The starting design was a 122-residue nanobody directed against the ribonuclease P protein component from Peptococcaceae. All structures and effects on binding described here were computed rather than measured. Residues are numbered sequentially along each chain, not by an antibody scheme.

Target sequence: MIKKIYRLKSPKDFRKAYQKGKSLVNPYLVLYCRKNQKDQYRIGFSISKKVGKAVIRNRVKRRLREICRLHERIFPKGWDLIFVARVRIKDASYRVMEKSVFDLVKRMGDQSWFNY

Starting nanobody: QVQLQESGGGLVQAGGSLRLSCAVSGSGIQVNVTDWYRQAPGKQRELVASLTRGGGTWYADSVKGRFTITRDNAKNTVYLQMNSLKPEDTAVYYCHALILFLGGGPDPHDYWGQGTQVTVSS

A model of the two together, with the target as the first chain:
């Protein structure tokens, strides 16, 4: 059985996360987190236009989605998460992208505002 | 129109301090991430510090413990306090803003300031 991640897709949900969510940052990604009222996580992706043209941005998005699928267990239920790819990610290897995702999710778990 | 204006650069002796300012203009603009980058002659531009709207920070290892990024919401201004300056900190410093929701769409928008020169003499 192929496991799929739960996606955040609606512009309204992105807006809520950006306006009311908590955030963390590293050189490659910004993570926005907002508690939802569901029993599941939802993950959204947004790619800075400065990362490159559409082909490059789509490649980055696909890699981030793959990282999230392979490591679904790290994402807390009850949270909407948005990964915003920053310009520097165009020069990042898959492993650097993966470490960048893990860095933010781990630091999220260490925050005083975080709960399961 | 979003505009970023840096100030506070200049010449300082090693061991000294400077505070850079980045003022953001634009009605109704919510900046989600403010960054300071720097570029020394002959080198690539590098990220120095980041501040999210909610107070999250990140610092490059070369400046940790010496530089502090802060925000004054009343003045819509982000600061970079640079202490214990070294000649290696000599560079043009650029303010960068990331706006994640502008004009009704969720596409990120990036804005750059013009830069301010910091020169640290020995």
């Amino acid at each position: 059985m192929i496991k799929k991640i739960y996606r955040l897709k609606s512009p309204k949900d992105f807006r809520k996360a950006y306006q009311k969510g908590k955030s963390l940052v590293n050189p490659y990604l910004v993570l926005y987190c907002r508690k939802n009222q569901k029993d599941q996580y939802r993950i959204g992706f947004s790619i800075s236009k400065k990362v490159g043209k559409a082909v490059i941005r789509n490649r980055v998005k696909r890699r981030l989605r793959e990282i999230c699928r392979l490591h679904e267990r790290i994402f807390p239920k009850g949270w909407d998460l948005i990964f915003v790819a920053r310009v520097r990610i165009k020069d990042a290897s898959y492993r650097v992208m993966e470490k960048s995702v893990f860095d933010l999710v781990k630091r999220m778990g260490d925050q005083s505002w975080f709960n399961y | 129109q979003v505009q970023l204006q840096e100030s506070g650069g200049g010449l300082v002796q090693a061991g000294g301090s400077l505070r850079l300012s980045c003022a953001v203009s634009g009605s109704g603009i919510q900046v989600n991430v403010t960054d300071w980058y720097r570029q020394a002659p002959g080198k690539q531009r590098e990220l120095v510090a980041s501040l999210t709207r909610g107070g999250g920070t990140w610092y490059a290892d070369s400046v940790k413990g010496r530089f502090t990024i802060t925000r004054d919401n009343a003045k819509n201004t982000v600061y970079l306090q640079m202490n214990s300056l070294k000649p290696e900190d000599t560079a043009v410093y650029y303010c960068h803003a990331l706006i994640l929701f502008l004009g009704g769409g969720p596409d990120p928008h990036d804005y750059w300031g013009q830069g301010t020169q910091v020169t640290v003499s020995s």

The nanobody met the target with all three CDRs. In CDR1, N32 hydrogen-bonded to target Y32 and D35 formed a salt bridge with target R86. CDR2 lay along the target strand running from S23 to N26, while framework L47 rested on target P27. CDR3 spanned two patches, with L100 and F101 against the target helix carrying R15 and Y18, and P106 to D110 beside target residues S46 to K50.

## Design 1: D110S

The CDR3 change D110S was predicted to be deleterious. Aspartate had hydrogen-bonded to target S48 and lain against target K50, whereas serine kept only the K50 contact. The shorter side chain probably could not reach S48, and it offered no negative charge to complement the lysine.

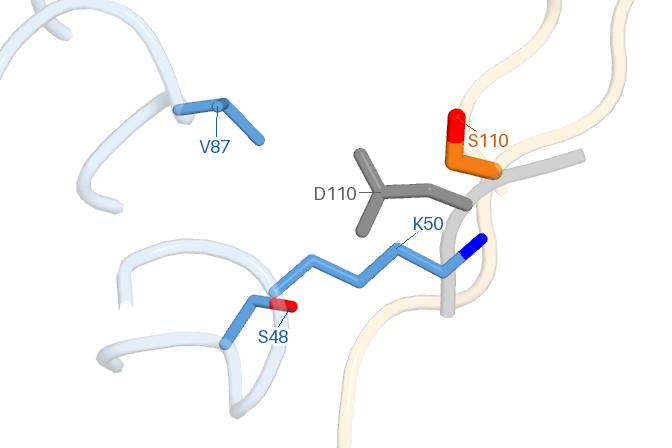
D110S is shown with target S48 and K50, with the old side chain gray, the new one orange and target residues blue, as in all close-ups. Only one of the repeated predictions is pictured each time, with dashes for its possible hydrogen bonds; the discussion ignores those that don't recur across predictions.

## Design 2: V33I, S50M, D107E

Together, V33I, S50M and D107E scored far below the starting design, and the complex could not be modelled with confidence. The original residues, one in each CDR, had touched target V30, V25 and K49, respectively. Every replacement was larger, so crowding was plausible, but no single change could be blamed.

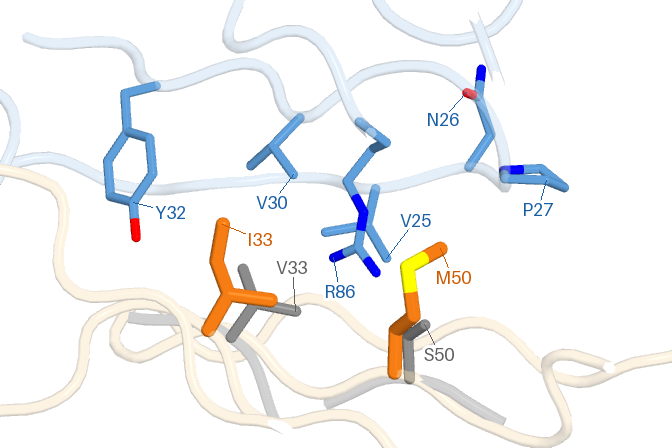
S50M and V33I are shown with target V25, V30 and Y32.

## Design 3: P108V

With P108V in CDR3, the nanobody was less likely to bind, by the model. Valine retained proline's contacts with target I47 and S48 and added target S46 and V84, but binder F101 lost contact with target R15. Proline restricts the backbone, and its hold on the loop may have mattered more than the extra packing.

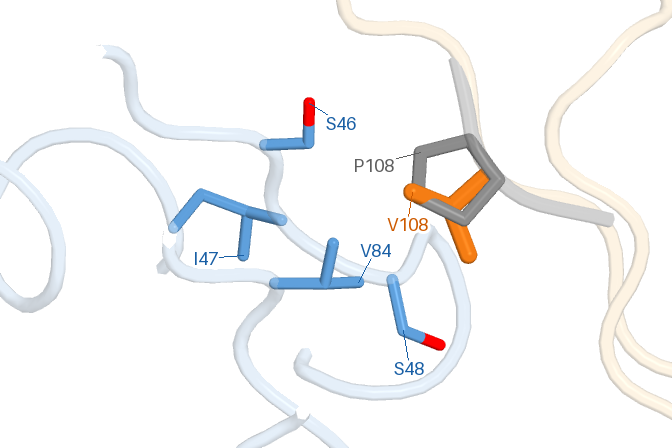
P108V is shown with target S46, I47, S48 and V84.

## Design 4: D35N, L98P, G104K

The combination of D35N, L98P and G104K came out far behind in the prediction, with no reliable placement on the target. D35N removed the charge that had paired with target R86. In CDR3, L98 had only grazed target V30 and V84, and G104 target R15, although proline at 98 could have distorted the base of the loop. These effects could not be separated.

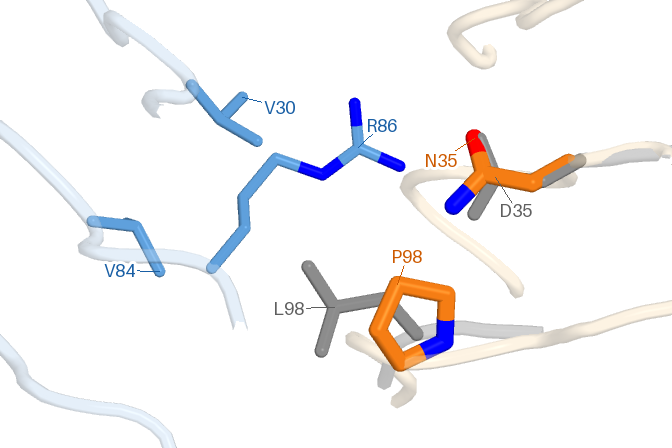
L98P and D35N are laid onto the earlier pose, beside target V30, V84 and R86.

## Design 5: W58F

In CDR2, W58F was predicted to be neutral, and the starting design remained the running best. Phenylalanine covered target V25, N26 and P27 just as tryptophan had. A single aromatic ring therefore appeared sufficient, with no need for the larger indole or its hydrogen-bond donor.

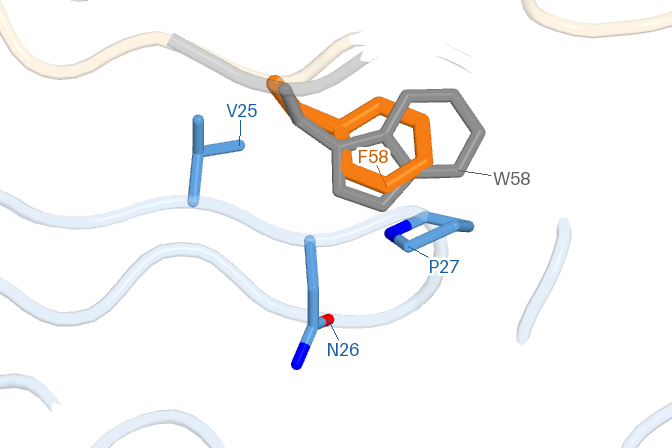
W58F is shown with target V25, N26 and P27.

## Design 6: W58I

W58I scored below the running best. Isoleucine touched the same target residues as tryptophan, V25, N26 and P27, so the contacts alone did not explain the result. A flat ring may have fitted this surface better than a branched chain, as aromatic faces often stack well on proline.

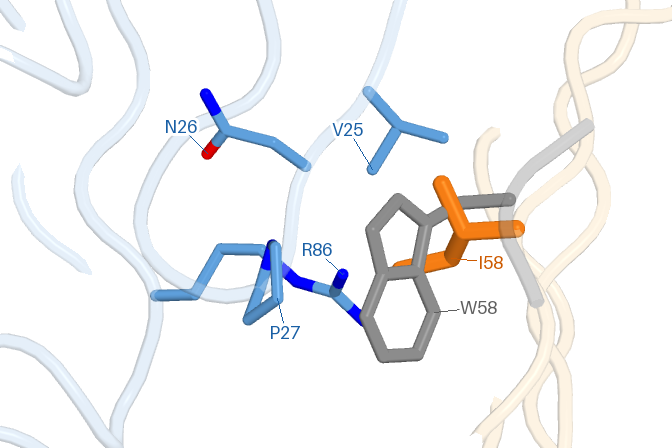
W58I is shown with target V25, N26, P27 and R86.

## Design 7: T52Y

The CDR2 change T52Y made binding much less likely, by the model, and left the pose uncertain. Threonine had hydrogen-bonded to target S23 and packed against both S23 and V25. Tyrosine also carries a hydroxyl, but at the far end of a ring that was probably too bulky to sit so near the strand.

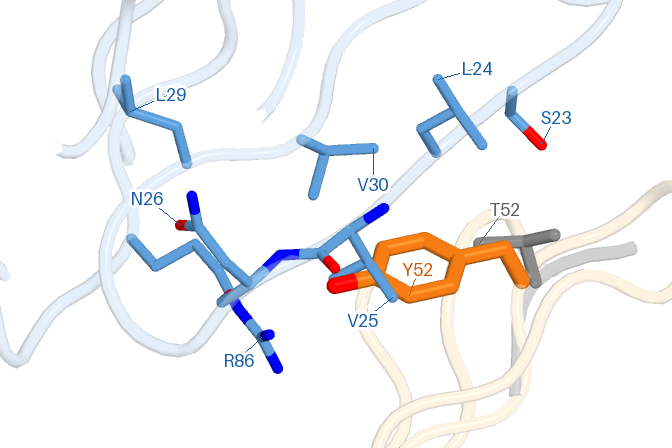
T52Y is laid onto the earlier pose, beside target S23, L24 and V25.

## Design 8: D110F

D110F was predicted to be strongly deleterious, and no dependable complex emerged. Phenylalanine could neither reproduce aspartate's hydrogen bond to target S48 nor complement the charge of target K50. Taken with D110S, this suggested that the site preferred an acidic group and was especially unsuited to a large nonpolar one.

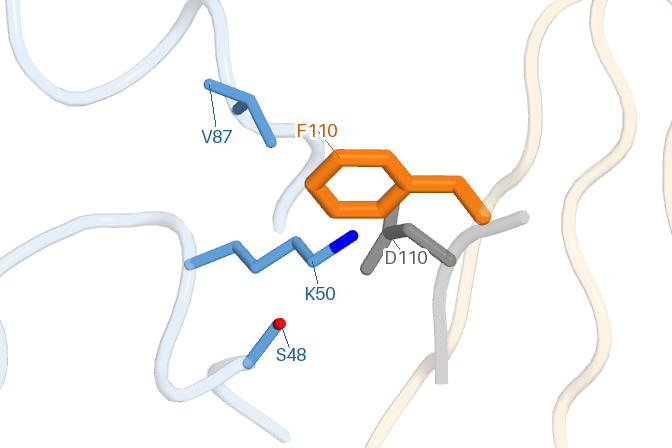
D110F is shown with target S48, K50 and V87.

## Design 9: W58R

W58R came out behind the running best in the prediction. Like tryptophan, arginine lay on target V25, N26 and P27, but it was flexible and brought a positive charge to a basic protein. Of the residues tried at 58, only phenylalanine matched tryptophan, which pointed to a preference for an aromatic ring.

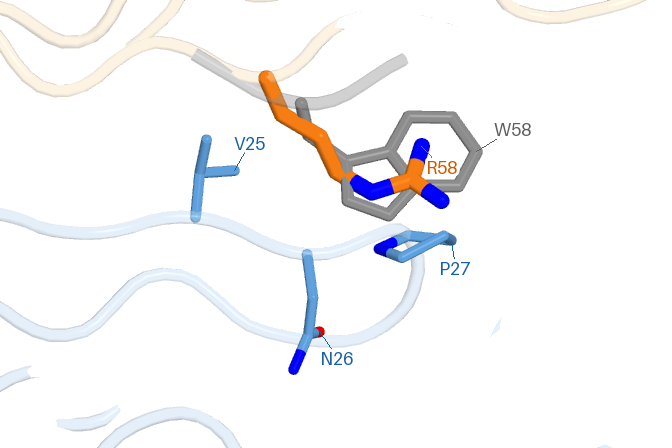
W58R is shown with target V25, N26 and P27.

## Design 10: F101L

The CDR3 change F101L was predicted to be beneficial, and this design became the running best. Leucine preserved phenylalanine's packing against target R15 and Y18 and also reached Q19 on the same helix. The smaller, more adaptable side chain may have settled better among these residues, even though binder N32 no longer packed against target Y32.

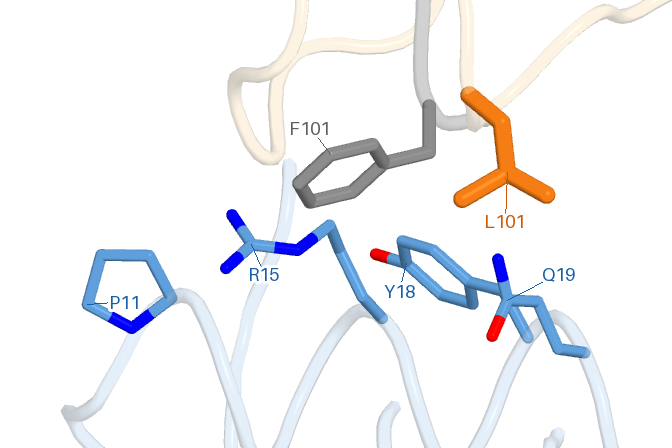
F101L is shown with target R15, Y18 and Q19.

## Design 11: S50W

S50W, in CDR2, scored far below the new running best. Serine had touched only target V25, while tryptophan extended to N26, P27 and R86. However, binder T52 lost its hydrogen bond and packing with target S23, and binder V33 parted from target V30. The large ring seemed to make its contacts by displacing its neighbours.

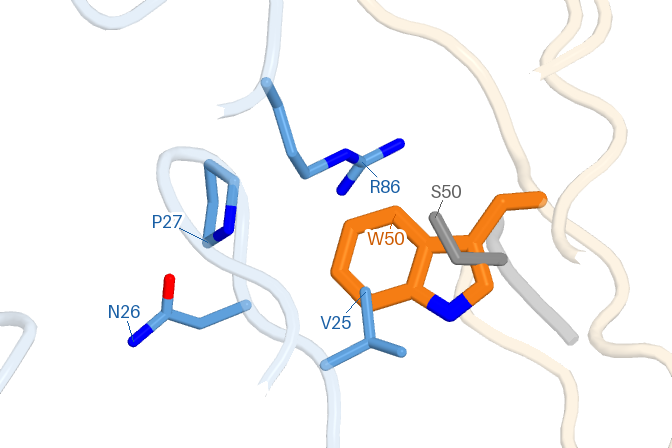
S50W is shown with target V25, N26, P27 and R86.

## Design 12: N32Q

With N32Q in CDR1, the nanobody was much more likely to bind, by the model, and the change was carried forward alongside F101L. Asparagine had hydrogen-bonded to target Y32. Glutamine bonded to it through the binder backbone instead, and packed against target Y18.

New hydrogen bonds also joined the backbones of binder G54 and P106 to target S23 and Y18, respectively, and binder D107 to target S46. Although L100 and L101 gave up some packing, the extra methylene appeared to allow a better polar fit across all three loops.

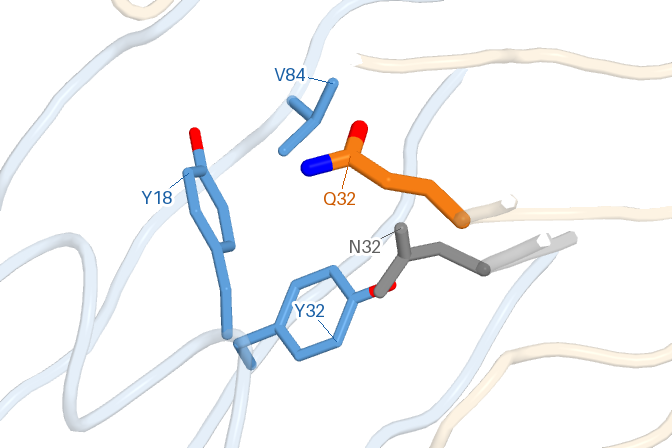
N32Q is shown with target Y18, Y32 and V84.

## Design 13: T52N

T52N came out far behind the running best in the prediction. Asparagine hydrogen-bonded to the backbone of target S23 but lacked threonine's packing against target V25. The pose shifted, breaking the new backbone bonds from binder G54 and P106, though other bonds formed. Polarity alone was apparently no substitute for threonine's compact shape.

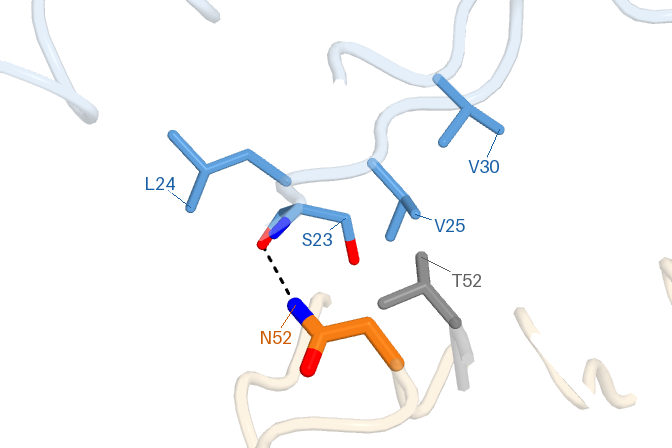
T52N is shown with target S23, L24 and V25.

## Design 14: R53K, G56T, P106G

Combined, R53K, G56T and P106G scored above the running best, and all three were retained. In CDR2, R53 and G56 had been only lightly engaged. K53 now hydrogen-bonded to the backbone of target Y18 and Q19, where a positive group could suit the end of a helix, and T56 bonded to the backbone of target S23 while packing on target L24.

In CDR3, P106 had packed on target F14 and bonded to target Y18 and S46, whereas the more flexible G106 made a backbone hydrogen bond to target R15. The pose shifted, with binder Q32 gaining bonds to target Y18 and Y32 and binder T52 losing its bond to target S23. The predicted gain could not be assigned to any one change.

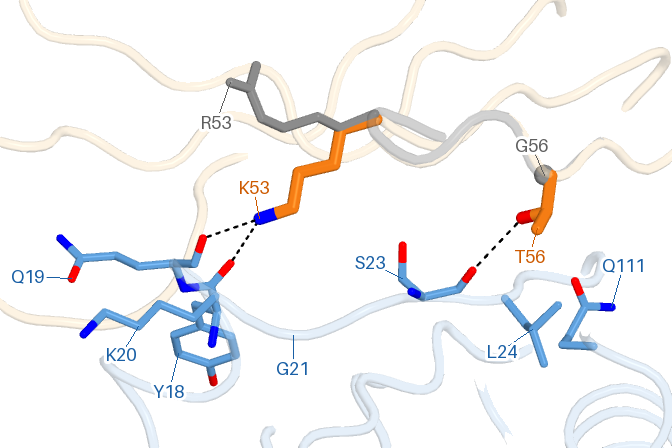
R53K and G56T are shown with target Y18, Q19, S23 and L24, with the old binder laid onto the new pose.

## Design 15: G104K

On its own, G104K was predicted to be neutral, and it was not kept. Glycine and lysine both hydrogen-bonded to target R15 through the binder backbone, so the side chain seemed to matter little. This made G104K a less likely cause of the outcome of design 4, although the background had since changed.

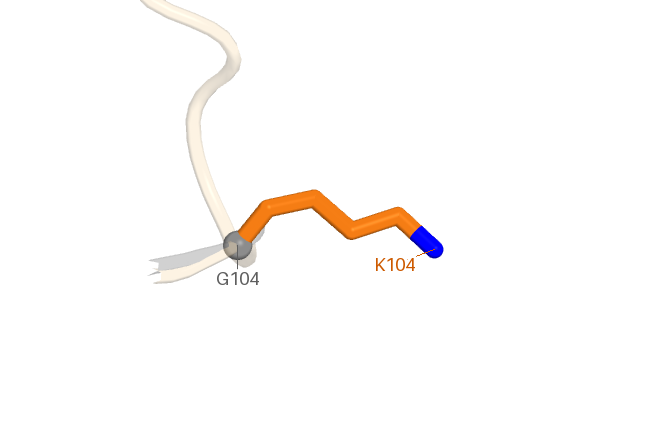
G104K is shown with no target residue near enough to be drawn.

## Design 16: Q30Y, D35Y, L100V

Q30Y, D35Y and L100V together made binding far less likely, by the model, which could not settle on a pose. Binder Q30 had hydrogen-bonded to the backbone of target Q19, D35 had paired with target R86, and L100 had packed against target R15, Y18 and Q19. The tyrosines added bulk and removed a charge, while valine shortened a hydrophobic contact, and any of these could have contributed.

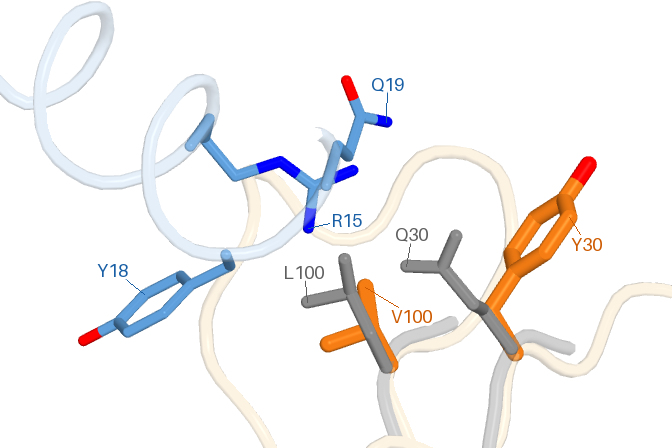
L100V and Q30Y are laid onto the earlier pose, beside target R15, Y18 and Q19.

## Design 17: V33P

In CDR1, V33P was predicted to be highly deleterious. Proline kept valine's contact with target V25 and added target V30, but binder Q32 traded its side-chain bond to target Y32 for a backbone one, and binder K53 lost its bond to target Y18. Proline's rigid ring and missing amide hydrogen may have disturbed the loop beside Q32.

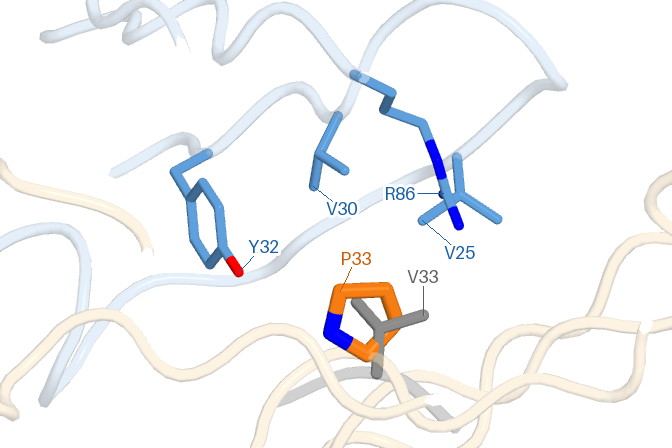
V33P is shown with target V25, V30 and Y32.

## Design 18: T52I

T52I scored far below the running best. Threonine by now only packed against target S23, and isoleucine extended this to L24 and V25. Yet binder V33, T56 and W58 lost contacts with target V25, L24 and N26, respectively. Tyrosine, asparagine and isoleucine had all fared poorly here, suggesting a tight space suited to threonine's size and shape.

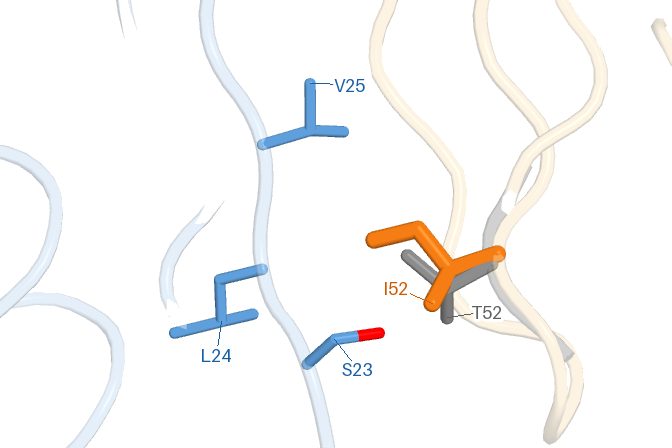
T52I is shown with target S23, L24 and V25.

## Design 19: S50H

S50H came out far behind in the prediction. Serine had scarcely reached target V25 and R86, whereas histidine packed against V25 and N26 and hydrogen-bonded to R86. Binder D110 also gained bonds, but Q32 and K53 both lost theirs to the backbone of target Y18. As with tryptophan, a larger residue at 50 seemed to unsettle the wider interface.

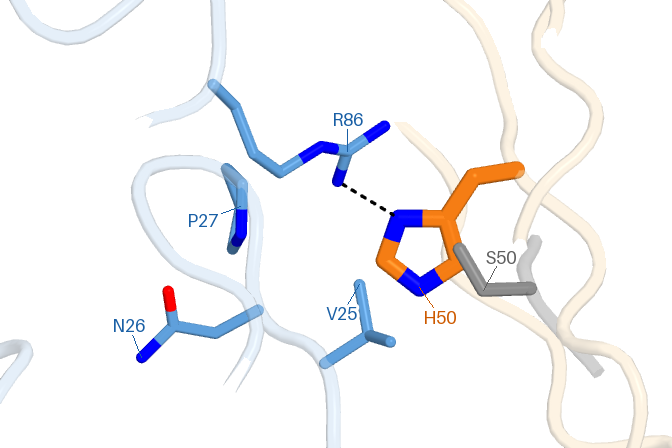
S50H is shown with target V25, N26, P27 and R86.

## The resulting nanobody and the target's preferences

The best design overall was design 14, carrying N32Q, R53K, G56T, F101L and P106G. It scored far above the starting design, and its interface was predicted with confidence.

Final nanobody: QVQLQESGGGLVQAGGSLRLSCAVSGSGIQVQVTDWYRQAPGKQRELVASLTKGGTTWYADSVKGRFTITRDNAKNTVYLQMNSLKPEDTAVYYCHALILLLGGGGDPHDYWGQGTQVTVSS

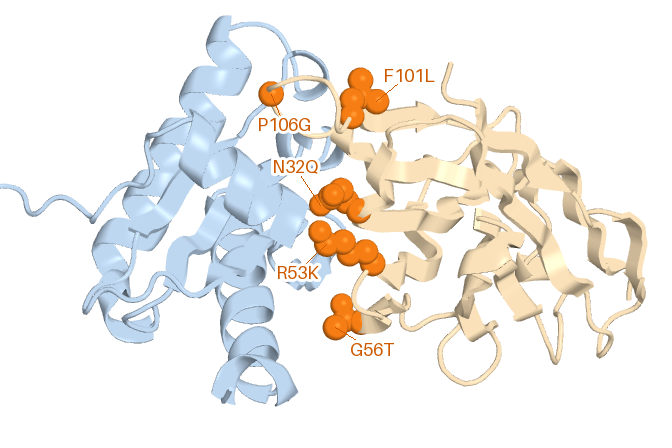
The whole final complex is shown with the target pale blue, the binder pale orange and the side chains that differ from the start as orange spheres.

The predictions favored a binder that met the target helix at R15, Y18 and Q19 with hydrogen bonds and moderately sized side chains. Glutamine at binder position 32, linking target Y18 and Y32, gave the largest predicted gain, and leucine was preferred to phenylalanine at 101. Binder Q30 and L100 also lay on this helix, while K53, T56 and G106 were supported only as a group.

Along the target surface from S23 to P27, the predictions favored a small serine at binder position 50, threonine at 52, valine over proline at 33 and an aromatic ring at 58. Proline was preferred to valine at 108, at least in the starting pose. Acidic residues faced the target's positive charges, with D110 at K50 and D35 at R86, although D35 was never changed alone.

The changes to avoid, by the model, were added bulk at 50 or 52, proline at 33, a non-aromatic residue at 58 and loss of the acid at 110. Extra contacts at one residue were a poor guide, since they often came at the expense of hydrogen bonds and packing elsewhere.